# Nanobody edits against a bacterial VOC domain-containing protein

Target, a bacterial VOC domain-containing protein: MLDYADATDFRRQHYAFLVSESEFDAALSRIKTAGIAFYADFNRAGRGQINHLYGGRGLYFDDPDGHLLEIITRPYGPTPERWTETPS

Starting nanobody, numbered sequentially along the chain: QVQLQESGGGLVAAGGSLRLSCAASGNISSFKIVGWYRQAPGKERELVASILLGILFRYADSVKGRFTISRDNAKNTVYLAMASLKPEDTAVYYCAAARRVYSLDRYDDEDNFDYWGQGTQVTVSS

All structures and outcomes here are computed predictions, and none has been checked by experiment.

## CDR3 and CDR2 at the target's strands

What happens when the binder's CDR3 takes two edits, aspartate 105 to glycine and aspartate 109 to tyrosine?

Result: The pair is predicted to be beneficial and becomes the template, the design that further edits build on. Neither aspartate held a steady contact. In a shifted pose, Gly105 hydrogen-bonds backbone to backbone with target Leu18, while Tyr109 lies against target Arg82 and bonds to its backbone. Binder Val101 gains target Tyr15, though binder Leu104 leaves target Phe17. Glycine may let the backbones approach, but either edit could account for the gain.

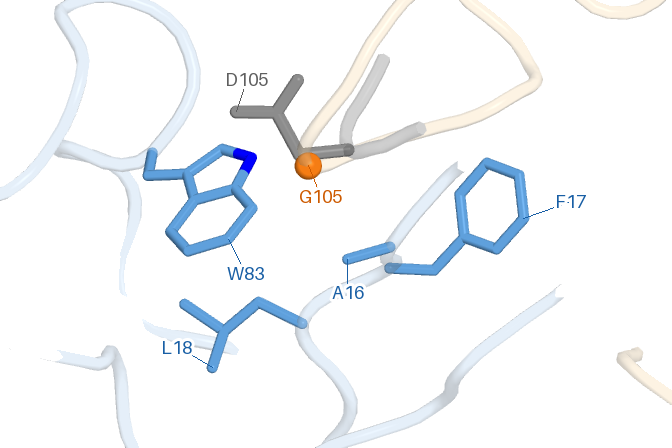
Aspartate 105 to glycine near target Ala16, Phe17, Leu18 and Trp83, with the old binder overlaid on the new pose, the old side chain gray, the new residue orange and the target blue. Dashes in these pictures mark polar contacts in a single prediction; only those that persist from model to model count as bonds in the text.

How does CDR2 respond to leucine 52 to isoleucine with leucine 56 to isoleucine?

Result: This candidate ranks lower than the template. Position 52 loses target Phe17, and position 56 keeps target Val19 but gives up Phe17 and Ile71. The pose moves, and binder Leu53 swaps target Asp63 and Pro64 for Phe17 and Leu69. Isoleucine branches nearer the backbone, which may fit this hydrophobic surface less well.

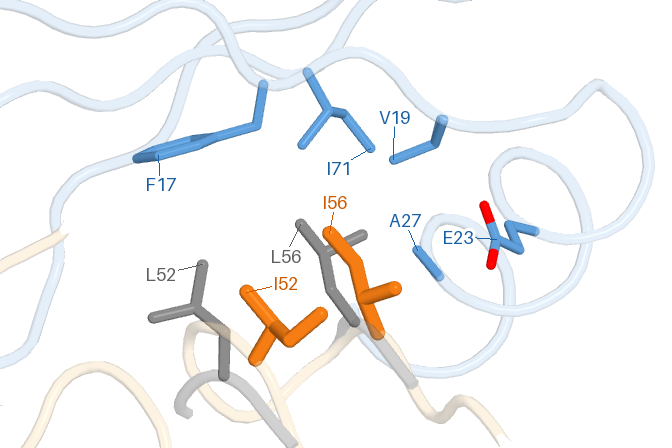
Leucines 52 and 56 to isoleucine, with target Phe17, Val19 and Ile71.

What does valine 101 to phenylalanine do in CDR3?

Result: It is expected to enhance affinity greatly, and the candidate becomes the template. Valine already rests against target Tyr15 and Phe17. Phenylalanine keeps both and reaches Leu69, so the larger ring probably covers this hydrophobic patch more fully.

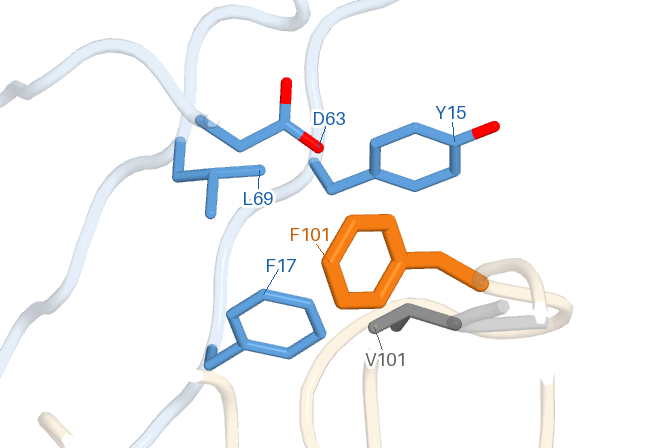
Valine 101 to phenylalanine, with target Tyr15, Phe17 and Leu69.

## The target's helix and the Asp63 region

What follows from isoleucine 55 to tryptophan in CDR2 with tyrosine 107 to valine in CDR3?

Result: The candidate is predicted to bind far worse, so the template stays. Ile55 had nestled among target Ala27, Arg30, Ile31 and Phe61, and Tyr107 against target Phe17. The edited binder has no reliable placement, so crowding by tryptophan and loss of the tyrosine ring are only possible explanations.

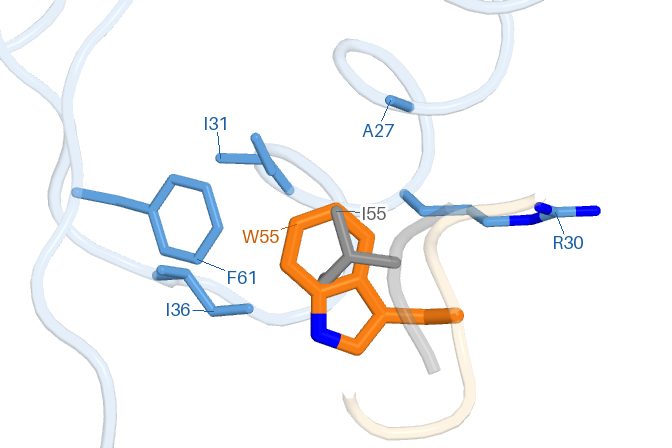
Isoleucine 55 to tryptophan, with target Ala27, Arg30, Ile31 and Phe61.

How does leucine 53 to tyrosine fare in CDR2?

Result: It is predicted to be strongly deleterious and is dropped. Tyrosine keeps leucine's contacts with target Asp63 and Pro64, adding a hydrogen bond to Asp63 and packing against Leu69. However, binder Phe101 loses Leu69, Leu56 loses target Ile71, and Gly105 loses its bond to target Leu18. The ring's local gains seem to come at its neighbours' expense.

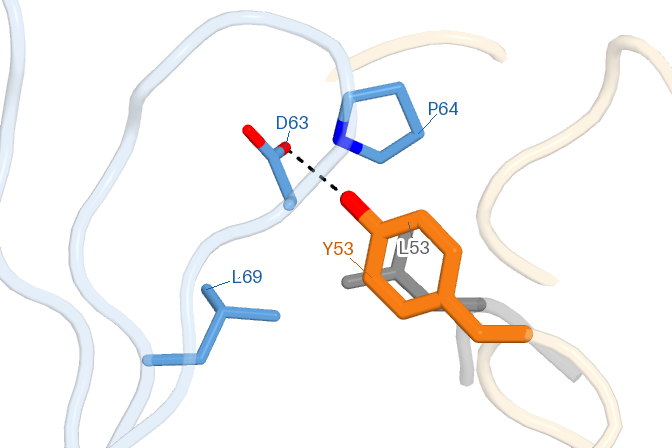
Leucine 53 to tyrosine, with target Asp63, Pro64 and Leu69.

## The Tyr15–Leu18 strand and its surroundings

What is the effect of serine 30 to arginine in CDR1 with glycine 105 to isoleucine in CDR3?

Result: The candidate ranks far below the template. Binder position 30 makes no lasting contact either way. Gly105 had backbone bonds to target Ala16 and Leu18; isoleucine has neither, and binder Leu104 also leaves target Tyr15. A side chain at 105 plausibly keeps the backbones apart.

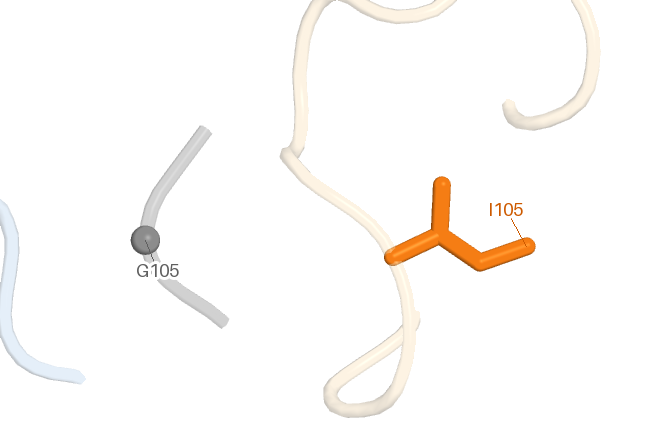
Glycine 105 to isoleucine, with the old binder overlaid on the new pose and no target residue near enough to draw.

What about phenylalanine 101 to leucine together with glycine 105 to aspartate?

Result: These CDR3 edits are expected to reduce affinity sharply and are not kept. Leu101 retains target Tyr15 and Leu69 but misses Phe17. Asp105, like isoleucine, lacks both of glycine's backbone bonds, and binder Leu104 again loses Tyr15. Both edits may contribute.

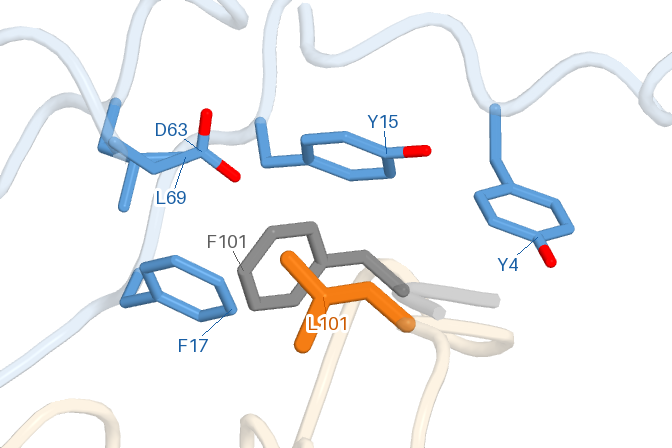
Phenylalanine 101 to leucine, with target Tyr15, Phe17 and Leu69.

How does CDR2 take leucine 53 to aspartate with glycine 54 to serine?

Result: The candidate is far inferior by the score, leaving the template unchanged. Asp53 still touches target Pro64 but puts a negative charge beside target Asp63, and repulsion is a likely cost. Position 54 only grazes target Arg30, before and after. As the pose moves, binder Gly105 loses both backbone bonds and Leu56 leaves target Val19.

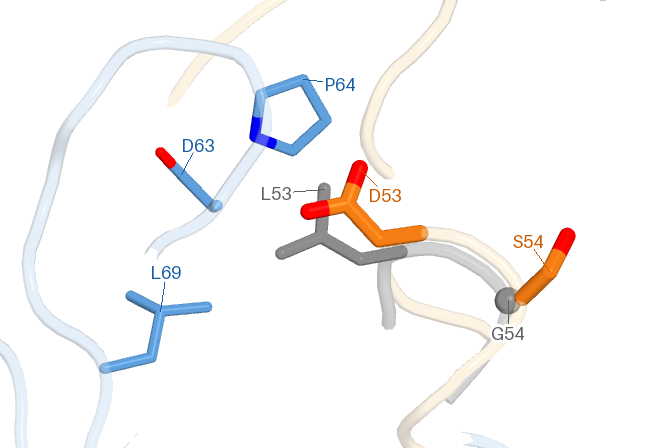
Leucine 53 to aspartate and glycine 54 to serine, with target Asp63, Pro64 and Leu69.

What comes of leucine 52 to phenylalanine in CDR2 with tyrosine 107 to proline in CDR3?

Result: The pair is predicted to be strongly deleterious and is set aside. Both positions keep target Phe17, and Phe52 adds Leu69. Yet the binder repositions, with Leu53 losing target Asp63 and Leu56 losing Phe17 and Ile71. Extra bulk at 52 or proline's rigid backbone could be responsible.

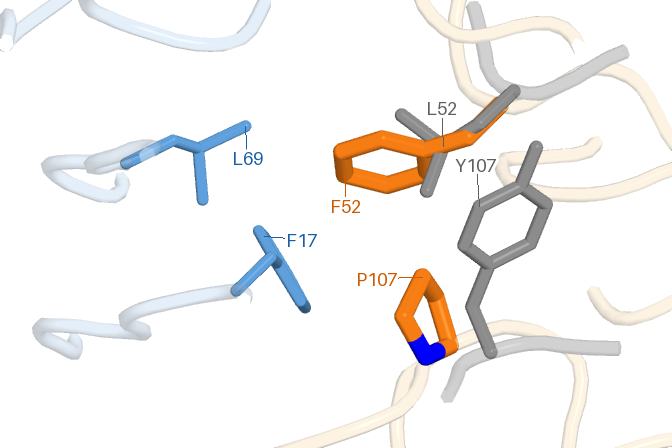
Leucine 52 to phenylalanine and tyrosine 107 to proline, with target Phe17 and Leu69.

What happens with glycine 54 to glutamate in CDR2 and phenylalanine 101 to glutamine in CDR3?

Result: The combination is predicted to be neutral, and the template stays. Glu54, like glycine, merely brushes target Arg30. Gln101 gives up target Tyr15, Phe17 and Leu69, and binder Leu56 loses Phe17 and Val19. In the altered pose, however, binder Tyr102 settles against Tyr15 and Phe17 and hydrogen-bonds to target Asp63. This neighbouring ring may compensate for the missing one.

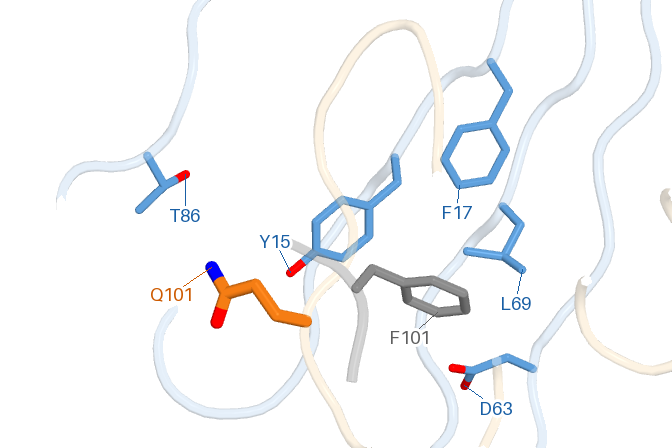
Phenylalanine 101 to glutamine, with target Tyr15, Phe17, Asp63 and Leu69.

## Charged and polar positions

How do lysine 32 to glycine in CDR1 and phenylalanine 57 to histidine in CDR2 affect the binder?

Result: It is predicted to bind much worse, and the edits are discarded. Lys32 had formed salt bridges with target Asp63 and Asp65, while Phe57 leaned on target Arg30. No dependable pose emerges. Glycine cannot supply those bridges, a plausible cause, although histidine may matter too.

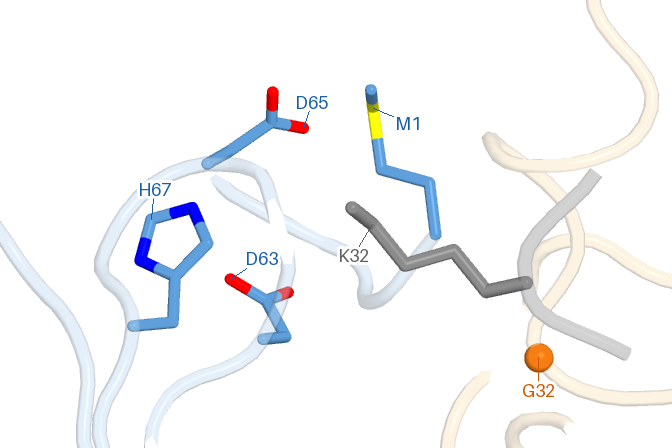
Lysine 32 to glycine, with target Asp63, Asp65 and His67.

What about glycine 54 to asparagine in CDR2 with leucine 104 to aspartate in CDR3?

Result: The candidate ranks higher and becomes the template. Position 54 remains at the fringe of target Arg30. Position 104 trades packing on target Tyr15 for a hydrogen bond to the Ala16 backbone and contact with Trp83, while binder Leu56 loses target Phe17. A short hydrogen-bond acceptor may suit the strand's exposed backbone, though aspartate is not tested alone.

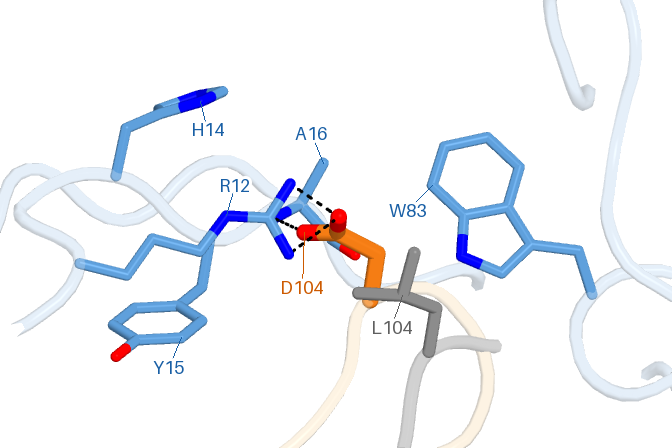
Leucine 104 to aspartate, with target Tyr15, Ala16 and Trp83.

## CDR3 from position 104 onward

What do tyrosine 109 to leucine and asparagine 112 to serine do?

Result: They are expected to reduce affinity and are not carried forward. Neither position has a steady contact in the template, and Ser112 gains none. Leu109 reaches target Tyr15 and Phe17 in a shifted pose, and binder Tyr107 gains target Ala16, Leu18 and Ile72. But binder Phe101 and Asp104 lose their hydrogen bonds to the target backbone, and Leu56 leaves target Ile71. The new packing apparently fails to offset these losses.

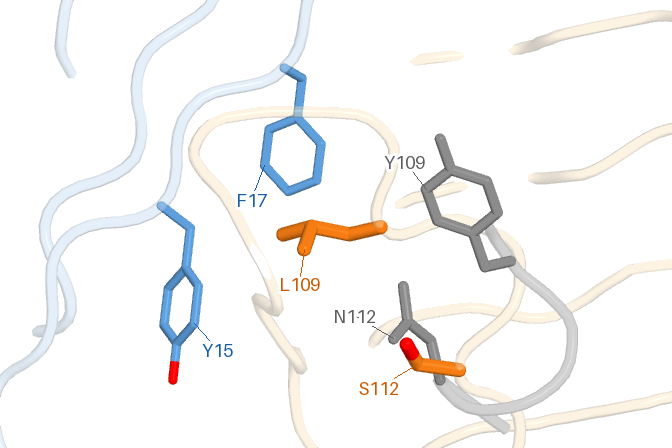
Tyrosine 109 to leucine and asparagine 112 to serine near target Tyr15 and Phe17, with the old binder overlaid on the new pose.

How does aspartate 104 to serine fare with tyrosine 107 to glutamine?

Result: The candidate is inferior to the template by the score. Ser104 loses target Ala16 and Trp83, perhaps for lack of reach. Gln107 exchanges packing on target Phe17 for a bond to the Leu18 backbone. The pose changes too, with binder Tyr109 gaining Phe17, Ile55 gaining target Ile36, and Leu56 losing target Ile71.

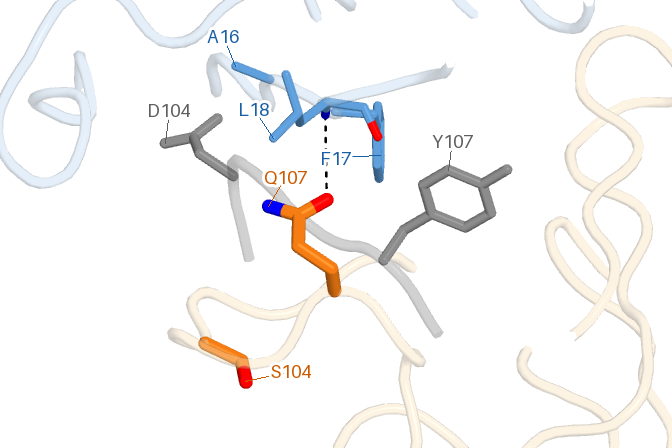
Aspartate 104 to serine and tyrosine 107 to glutamine near target Ala16, Phe17 and Leu18, with the old binder overlaid on the new pose.

## CDR2 along the helix

What is the effect of isoleucine 55 to glutamine?

Result: The edit is predicted to be deleterious and is not kept. Glutamine preserves the backbone bond to target Arg30 and contacts with Ile31 and Phe61, and adds Ile36, but no longer packs against Ala27 or Arg30. Binder Arg58 also loses its bond to target Leu18. A polar amide probably suits this largely hydrophobic pocket less than isoleucine does.

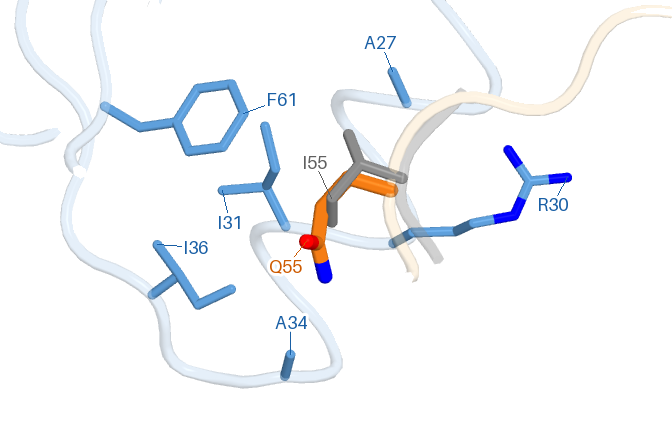
Isoleucine 55 to glutamine, with target Ala27, Arg30, Ile31, Ile36 and Phe61.

What follows from arginine 58 to lysine in CDR2 with aspartate 104 to glutamate in CDR3?

Result: The candidate ranks lower, and the template stands. Lys58 keeps the bond to target Leu18's backbone but touches Glu23 without arginine's salt bridge. Glu104 loses target Ala16 and Trp83. The pose shifts, costing binder Gly105 both backbone bonds and Leu56 its contact with target Ile71. Both edits preserve charge, so side-chain length and shape appear to matter.

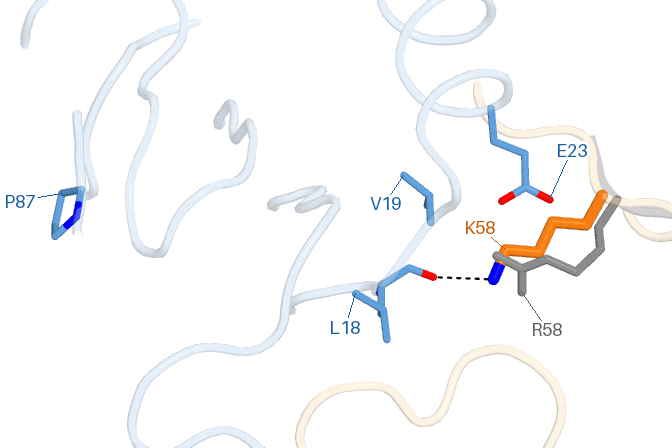
Arginine 58 to lysine, with target Leu18, Val19 and Glu23.

## What the predictions favor

The best design carries glycine 54 to asparagine, valine 101 to phenylalanine, leucine 104 to aspartate, aspartate 105 to glycine and aspartate 109 to tyrosine. It ranks far above the start, with a confidently predicted interface.

Its sequence: QVQLQESGGGLVAAGGSLRLSCAASGNISSFKIVGWYRQAPGKERELVASILLNILFRYADSVKGRFTISRDNAKNTVYLAMASLKPEDTAVYYCAAARRFYSDGRYDYEDNFDYWGQGTQVTVSS

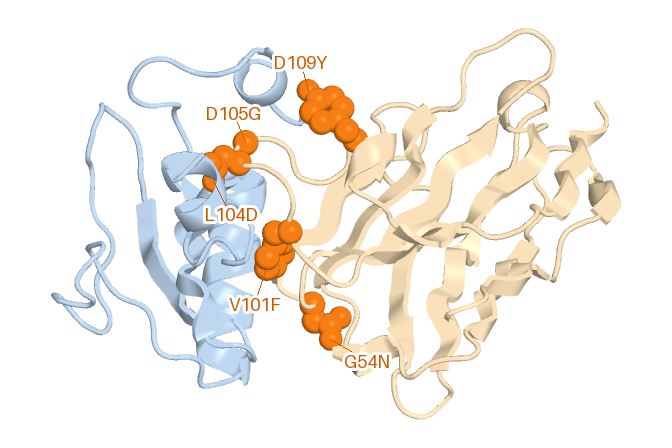
The final complex, with the target pale blue, the binder pale orange and side chains that differ from the start as orange spheres.

In CDR3, the predictions favor an aromatic ring over target Tyr15, Phe17 and Leu69, best supplied by Phe101, with Tyr107 also against Phe17. They favor Gly105 for backbone pairing with target Ala16 and Leu18, and Asp104 beside Ala16 and Trp83.

In CDR2, they favor medium-sized hydrophobic side chains: leucines at 52, 53 and 56, and Ile55 between the target's helix and Phe61. Binder Phe57 rests on target Arg30. Positive charges complete the interface, with binder Lys32 facing target Asp63 and Asp65, and binder Arg58 facing Glu23.

The predictions disfavor tyrosine at binder position 53 and glutamine at 55. Paired edits also argue, less directly, against a negative charge at 53, a side chain at 105, serine or glutamate at 104, and removing Lys32. New contacts deserve caution when they displace existing packing or backbone hydrogen bonds.